Nanobody replacements against an immunity protein

The target is an Immunity protein 63 domain-containing protein from Pseudomonadota.

Target sequence: MLNIIEIRQKVSDLGTRIKAPRIYSAIPDMSSGDGTPHVEIIEDEYHYVTSERGSETSRKVTKEIDQLLFWIFEDIIFSMANSFELKNRIQNKDSRRLYFTKEIELFKQINPKWVERKKKKIESILKSVPYDDDADKRVELCIKLTNSGYSSENAYEKACEKYPLPIPDND

Starting nanobody, numbered sequentially along the chain: QVQLQESGGGLVEAGGSLRLSCLGSGLISSLKTLGWFRQAPGKEREFVASIEWLEGSTNYADSVKGRFTISRDNAKNTVYLQMSSLKPEDTAVYYCAGKGALGGFVWGQGTQVTVSS

Modelled complex:
């Protein structure tokens, strides 16, 4: 079992490989109440916990340090890859395209085993929620039509006629 | 940059059902988790349910498990809360909320749900 100091050191060391902001290695050991994840070490378990204003919103539990570090880096890499995507956004493309590419690139710099896990998660997501390059345009048209007097249902139907939904891959 | 707008609140009799919607606009993909909190008169805001926007994993407060279902429709940028078997204790203002991976909440304006006995 690692203590919080050792966990922070591992996060700092791995984060250097991807140039993660150093503030991200300051893993809290108690709730800050603002949704920032923290680590609790209880007996032989690592708990990765989020809470808001005293209300617990998530608790993930593992005995394995590798699994805890994976959860921590999923959050760090989410923030970094999302920031990269925002700065480099490709108009009329699903933002997840660039996000997932950058996410995998960052995981490769840390741990090859994590890359395969993340690729499988991405494949599962895309089977049920395929890339949708027209999603923002469809929503914008729906709002415009609703504001001009269409019912919400009719506005959505019209928006889908112009910008069809992608078809899920249900193997 | 992300704005959340709730709808679907109202008055319903005990045992009834209600569906809340939360429409996200702007950079909804910057949020890792979306969900619902509620605040009854004189009480602190409390967690109800959450869903991970990309992966679809859900989490529920014990007081609503089995009665409430959270879901999302990525194509509509919308999160839903289906409430069933409603009780007077569920009376509250319900807030849609979103959270980035490293903290920070974005809140909607809230929608009133009133359950009469």
């Amino acid at each position: 079992m690692l203590n919080i100091i050792e966990i922070r050191q591992k996060v700092s060391d791995l984060g250097t490989r991807i140039k993660a902001p150093r503030i991200y290695s300051a893993i809290p050991d108690m709730s800050s109440g603002d949704g920032t994840p923290h680590v609790e070490i209880i007996e032989d378990e690592y708990h990765y916990v989020t809470s808001e204003r005293g209300s617990e919103t998530s608790r993930k539990v593992t005995k394995e340090i590798d699994q805890l570090l994976f959860w921590i880096f999923e959050d760090i890499i989410f923030s970094m890859a999302n920031s990269f995507e925002l700065k480099n956004r490709i108009q009329n493309k699903d933002s997840r395209r660039l996000y997932f590419t950058k996410e995998i690139e960052l995981f490769k710099q840390i741990n090859p085993k994590w890359v395969e896990r993340k690729k499988k998660k991405i494949e599962s997501i895309l089977k049920s929620v395929p890339y949708d390059d027209d999603a923002d345009k469809r929503v914008e048209l729906c709002i415009k039509l609703t504001n001009s007097g269409y019912s919400s249902e009719n506005a959505y139907e019209k928006a889908c006629e112009k910008y069809p939904l992608p078809i899920p891959d249900n193997d | 940059q992300v704005q959340l707008q709730e709808s679907g609140g109202g008055l319903v009799e005990a045992g009834g059902s209600l569906r809340l919607s939360c429409l996200g606009s702007g950079l909804i993909s910057s949020l890792k988790t979306l969900g619902w909190f509620r605040q009854a008169p004189g009480k602190e805001r409390e967690f109800v349910a959450s869903i991970e926007w990309l992966e679809g994993s859900t989490n529920y407060a014990d007081s609503v498990k089995g009665r409430f279902t959270i879901s999302r429709d990525n194509a509509k940028n919308t999160v839903y809360l289906q409430m069933s078997s409603l009780k007077p204790e569920d009376t509250a203002v319900y807030y849609c909320a979103g959270k980035g991976a490293l903290g920070g909440f974005v809140w909607g304006q809230g929608t009133q749900v009133t359950v009469s006995s």

All structures and outcomes here are computed predictions, not binding measurements.

Problem 1. In the starting nanobody, the first parent, CDR2 Leu54 rests on target Arg96, and CDR3 Phe105 on target Asp34, Gly35 and Glu52. Is the L54G/F105Y variant predicted to be a poorer binder?

Solution. Yes, much poorer, and no reliable complex emerges. Glycine removes a packing side chain and tyrosine adds a hydroxyl, but their effects cannot be separated.

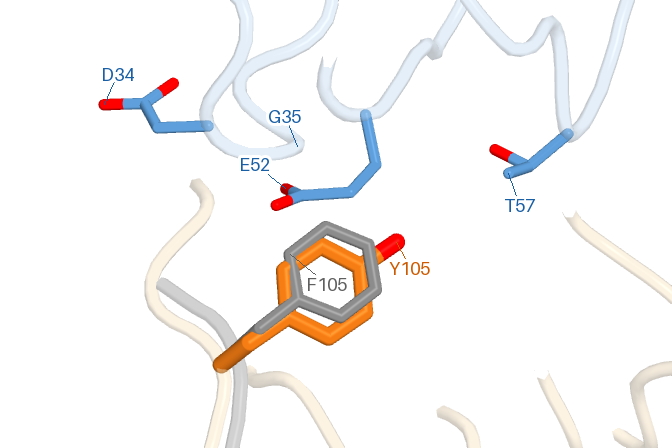
F105Y near target Asp34, Gly35 and Glu52, with the old side chain gray, the new one orange and target residues blue. Dashes in these pictures mark polar contacts in a single prediction; the text follows the consensus of the predictions, so the two can differ.

Problem 2. Binder Glu55 in CDR2 forms salt bridges with target Lys118 and Lys121, touches Ile125 and lies near the like-charged Glu74. How would you characterise the impact of E55F on the bound state?

Solution. The modelled bound state is strongly destabilised, with no trustworthy placement. Losing the salt bridges probably outweighs any relief from Glu74.

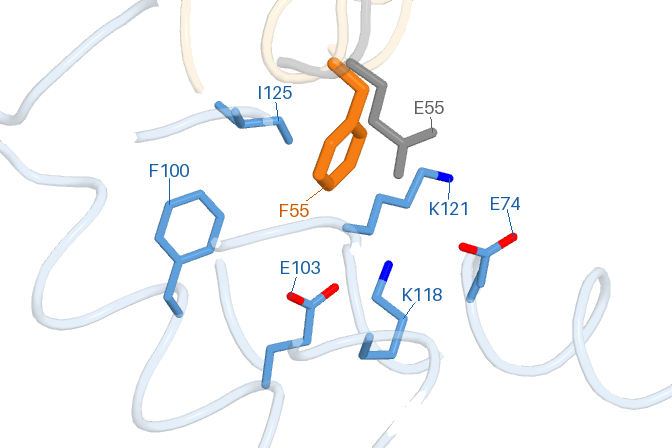
E55F near target Glu74, Lys118, Lys121 and Ile125.

Problem 3. Evaluate the effect on affinity of E55D, which shortens the binder side chain that reaches those two lysines.

Solution. Predicted affinity decreases. Asp55 touches target Ile125 but makes neither salt bridge, and framework Phe37 and Phe47 lose contacts with target Thr57 and Ser55, respectively. Charge apparently needs glutamate's reach to be useful here.

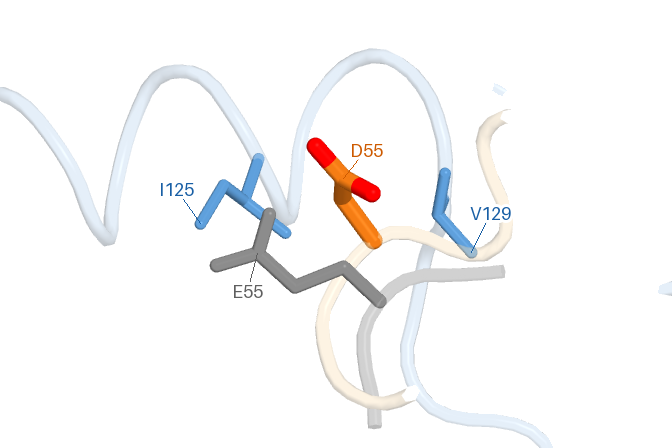
E55D near target Ile125 and Val129, with the old binder overlaid on the new pose.

Problem 4. Binder Leu31 in CDR1 only grazes target Phe78, while Glu55 pairs with the lysines. Would you expect L31S with E55D to destabilise the complex?

Solution. Yes, the complex is predicted to be less stable. The binder shifts, Ser31 brushes target Asn82, and binder Trp53 settles against Phe78 and Asn82. The salt bridges are again missing, so E55D may account for the decline.

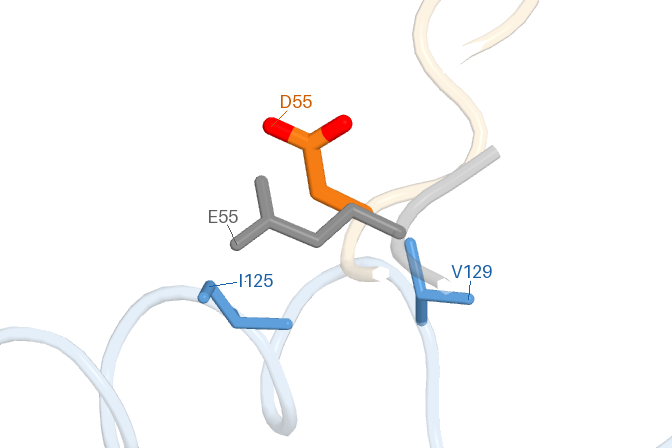
E55D near target Ile125 and Val129, with the old binder superimposed on the new pose.

Problem 5. Binder Phe105 lies against target Asp34, Gly35 and Glu52. Is binding lower or higher after F105H?

Solution. Lower, in the prediction. His105 hydrogen-bonds to Glu52 and the Asp34 backbone, but Gly35 packing goes, as does the backbone bond from binder Gly104 to Asp34. The larger nonpolar ring seems to suit this surface better, despite the nearby acids.

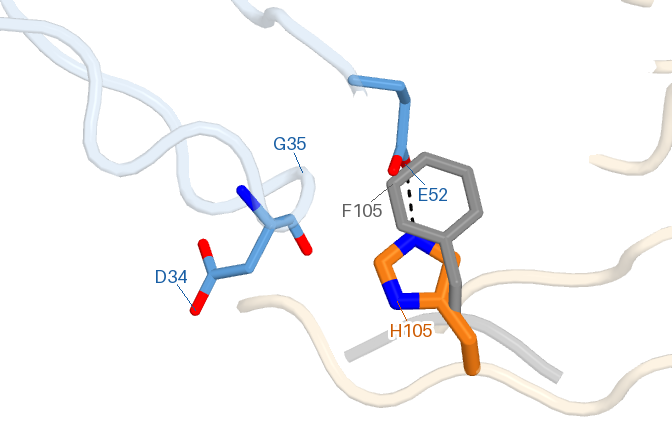
F105H near target Asp34, Gly35 and Glu52.

Problem 6. E55V puts a small branched side chain where the binder's glutamate meets target Lys118, Lys121 and Ile125. Is this variant a poorer binder than the parent?

Solution. Yes, it is predicted to be far poorer and finds no dependable pose. Valine offers neither charge nor reach, which likely explains why it fares worse than aspartate.

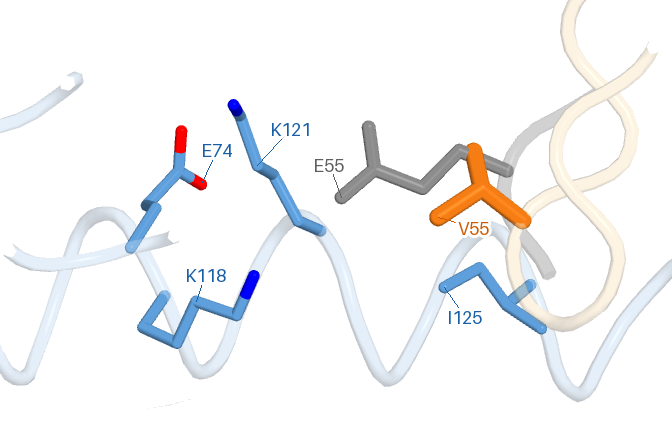
E55V near target Glu74, Lys118, Lys121 and Ile125.

Problem 7. Binder Leu27 in CDR1 packs against target Leu86. How would you characterise the impact of L27Q on the bound state?

Solution. The modelled bound state is stabilised, and this variant becomes the parent. Gln27 makes only glancing contact with Leu86, so the contacts do not explain the gain.

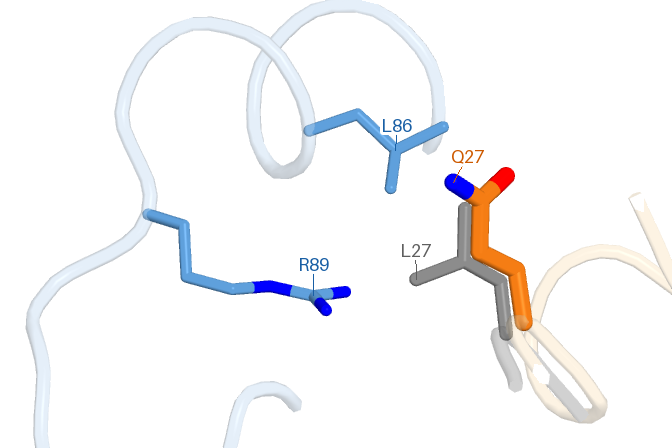
L27Q near target Leu86 and Arg89.

Problem 8. In CDR3, Ala101 sits against target Asp75 and Phe78, and Gly104 shares a backbone hydrogen bond with target Asp34. Evaluate the effect of A101M with G104D on affinity.

Solution. Predicted affinity falls sharply, and no convincing complex forms. Methionine may crowd the helix, or the new aspartate may repel Asp34; either could be responsible.

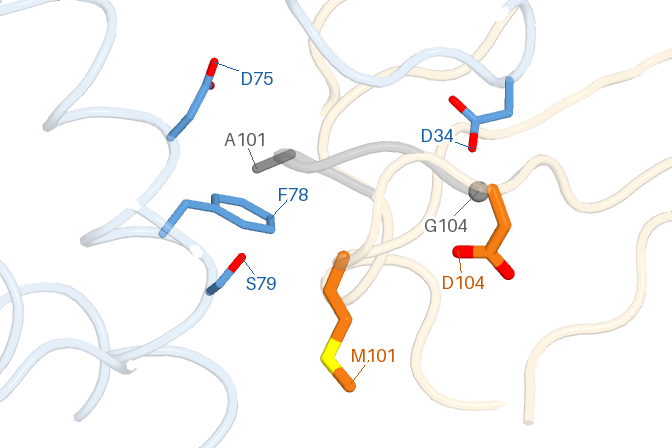
A101M and G104D near target Asp34, Asp75 and Phe78, with the variant overlaid on the earlier pose.

Problem 9. Binder Ser30 in CDR1 skims target Phe78 and Asn82, and Gly104 bonds to the Asp34 backbone. Would you expect S30R with G104P to destabilise the complex?

Solution. No, the complex is predicted to be more stable, and both replacements join L27Q in the parent. Arg30 reaches target Leu86, and binder Leu23 and Gln27 gain packing on Ile143 and Arg89, respectively. Pro104 gives up the backbone bond, and binder Glu55 loses its bridge to Lys118. Arginine's reach or a stiffer CDR3 may compensate, but neither is tested alone.

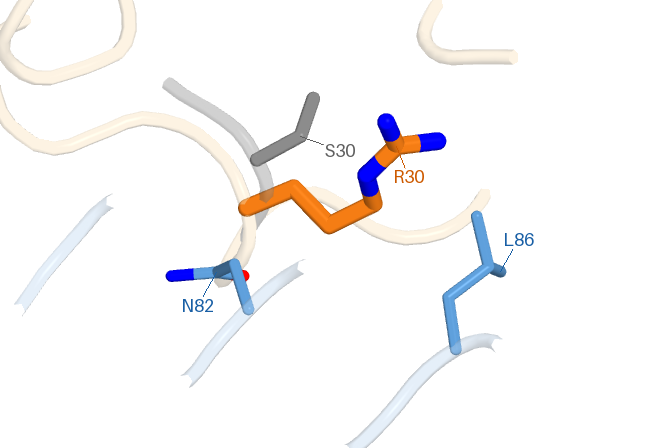
S30R near target Asn82 and Leu86.

Problem 10. Binder Arg30 rests on target Leu86, while CDR3 Leu102 nestles among target Tyr24, Pro37, Asp75 and Ile76. Is binding lower or higher after R30N with L102E?

Solution. Predicted binding is much lower. Asn30 makes only faint contacts, and Glu102 trades leucine's packing for hydrogen bonds to target Tyr24 and Ser79. An acid probably suits this largely nonpolar pocket beside Asp75 badly, though R30N may contribute.

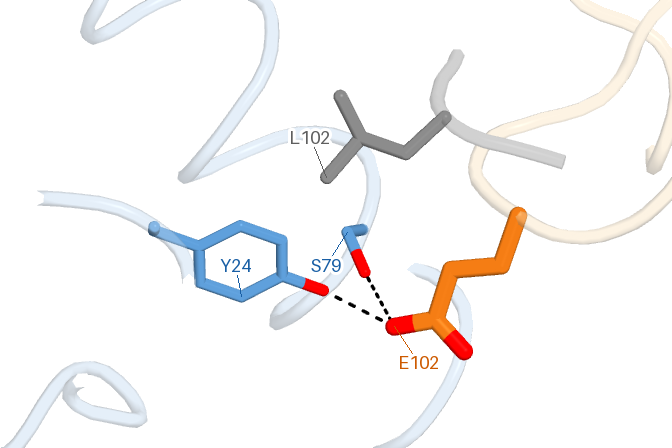
L102E near target Tyr24 and Ser79, with the old binder overlaid on the new pose.

Problem 11. Binder Ala101 contacts target Asp75 and Phe78. Is the A101E variant a poorer binder than the parent?

Solution. Yes, far poorer by prediction, with no credible placement. The likely cause is extra bulk in a snug site, compounded by negative charge beside Asp75.

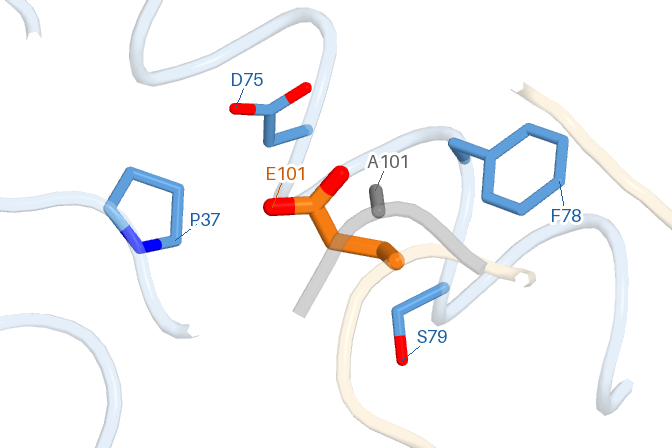
A101E near target Pro37, Asp75, Phe78 and Ser79.

Problem 12. With binder Ala101 against target Asp75 and Phe78, and Phe105 against Glu52, how would you characterise the impact of A101L with F105N on the bound state?

Solution. The modelled bound state is greatly destabilised. Leu101 touches target Tyr24, Pro37, Asp75 and Ser79 but leaves Phe78, and Asn105 hydrogen-bonds to Glu52. Binder Gln27, Ser29 and Leu54 all lose contacts. Crowding at 101 would fit the earlier variants, but so would the loss of the ring at 105.

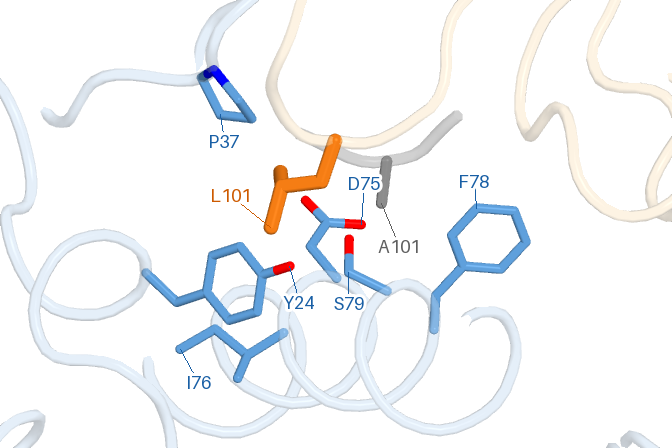
A101L near target Tyr24, Pro37, Asp75, Phe78 and Ser79.

Problem 13. CDR3 Gly100 lightly contacts target Phe78, and Phe105 lies on target Glu52. Evaluate the effect of G100R with F105M on affinity.

Solution. Predicted affinity drops steeply. Arg100 finds no consistent partner, Met105 stays on Glu52, and binder Leu102 slips off target Pro37. These modest changes do not explain so large a drop, although replacing glycine may strain the loop.

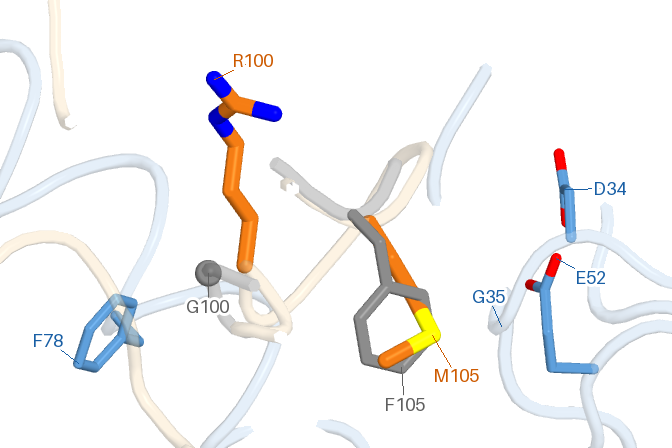
G100R and F105M near target Asp34, Gly35, Glu52 and Phe78.

Problem 14. Binder Ser29 in CDR1 hydrogen-bonds to target Ser95. Would you expect S29W to destabilise the complex?

Solution. No, the predicted complex is stabilised, and S29W enters the parent. Trp29 retains a hydrogen bond to Ser95 and packs among target Phe78, Asn82, Ser95, Arg96 and Tyr99. The indole probably fills space between helices that serine leaves empty. Binder Gln27 moves from Arg89 to Asp136, and Glu55 regains its bridge to Lys118.

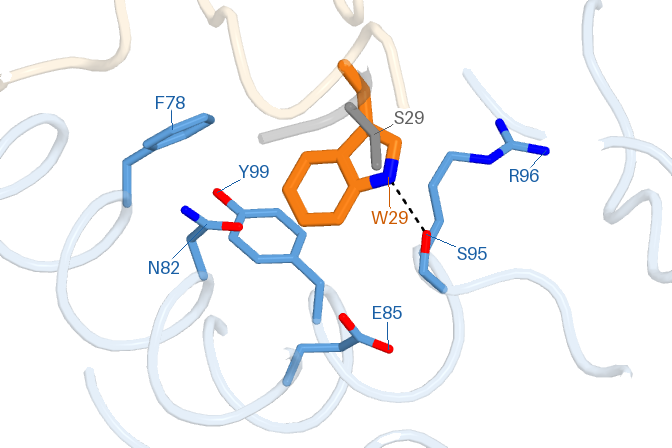
S29W near target Phe78, Asn82, Ser95, Arg96 and Tyr99.

Problem 15. CDR1 Gly26 just brushes target Val139. Binder Arg30 now hydrogen-bonds to target Asn82, packs on Leu86 and forms a salt bridge with Glu85, near the like-charged Arg89. Is binding lower or higher after G26F with R30G?

Solution. Much lower, as modelled. The binder shifts, with Phe26 against target Asp94, Arg96 and Ala135 and its backbone bonded to Asp136. Gly30 hardly engages, Gln27 leaves Asp136 and Trp29 leaves Phe78. Both the added bulk and the lost arginine could unseat CDR1.

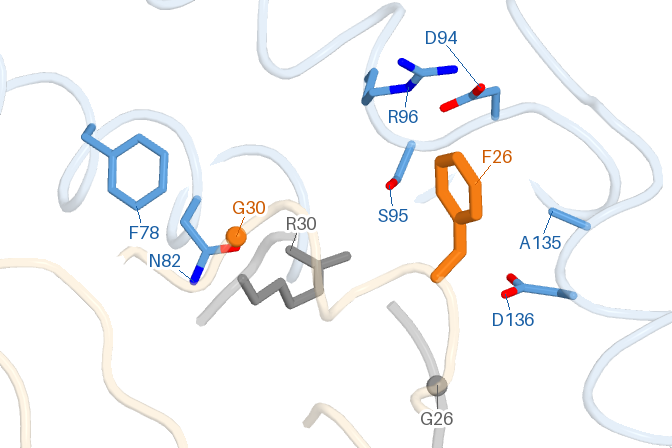
G26F and R30G near target Phe78, Asn82, Asp94, Arg96, Ala135 and Asp136.

Problem 16. In the Trp29 parent, binder Glu55 bridges to target Lys118 and Lys121, close to Glu74. Is the E55F variant of this parent a poorer binder?

Solution. Yes, it is predicted to be much poorer. This time a pose forms, with Phe55 against target Lys121 and Ile122, but nonpolar packing apparently cannot make up for the salt bridges.

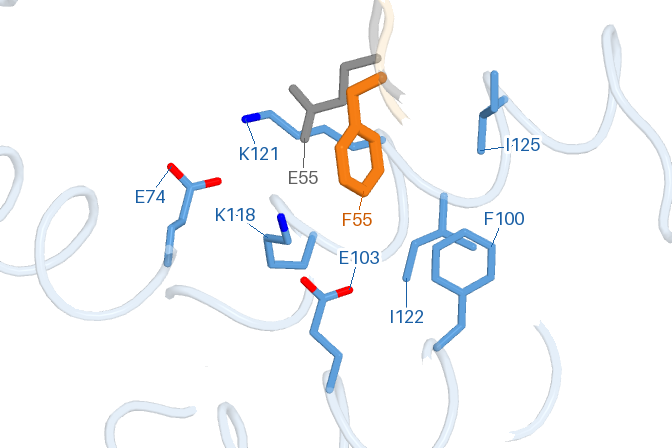
E55F near target Lys118, Lys121, Ile122 and Ile125.

The best design overall is variant 14, carrying L27Q, S29W, S30R and G104P. It has a confidently modelled interface and is predicted to bind far better than the starting nanobody.

Final sequence: QVQLQESGGGLVEAGGSLRLSCLGSGQIWRLKTLGWFRQAPGKEREFVASIEWLEGSTNYADSVKGRFTISRDNAKNTVYLQMSSLKPEDTAVYYCAGKGALGPFVWGQGTQVTVSS

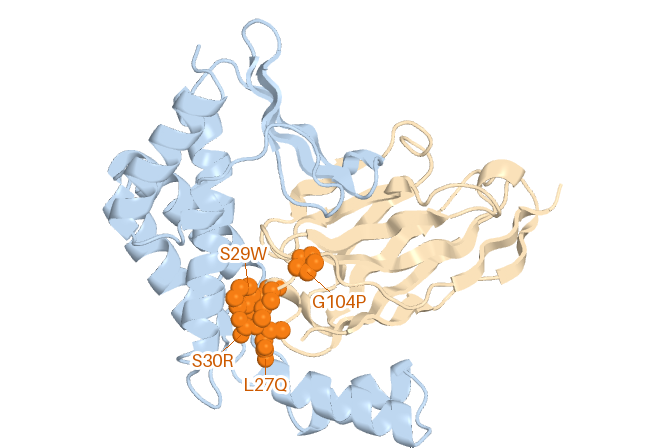
The final complex, with the target pale blue, the binder pale orange and the side chains that differ from the start as orange spheres.

Against this target, the predictions favor a large aromatic residue at binder position 29, between target Phe78 and Tyr99, and a full-length glutamate at 55, reaching Lys118 and Lys121. They prefer glutamine to leucine at 27 and phenylalanine to histidine at 105. Evidence from paired replacements also supports arginine at 30 beside target Asn82 and Glu85, and leucine at 102 in the Tyr24 and Ile76 pocket. Proline is accepted at 104, and position 101 does best as a small alanine. Binder Lys32, paired with target Asp75, and framework Phe37, Phe47 and Trp107, lying along the strands from Glu52 to Thr57, also support the modelled interface but are untested.

The predictions disfavor shortening or neutralising Glu55, enlarging Ala101, placing acids near target Asp75, and exchanging the packing at 102 or 105 for hydrogen bonds.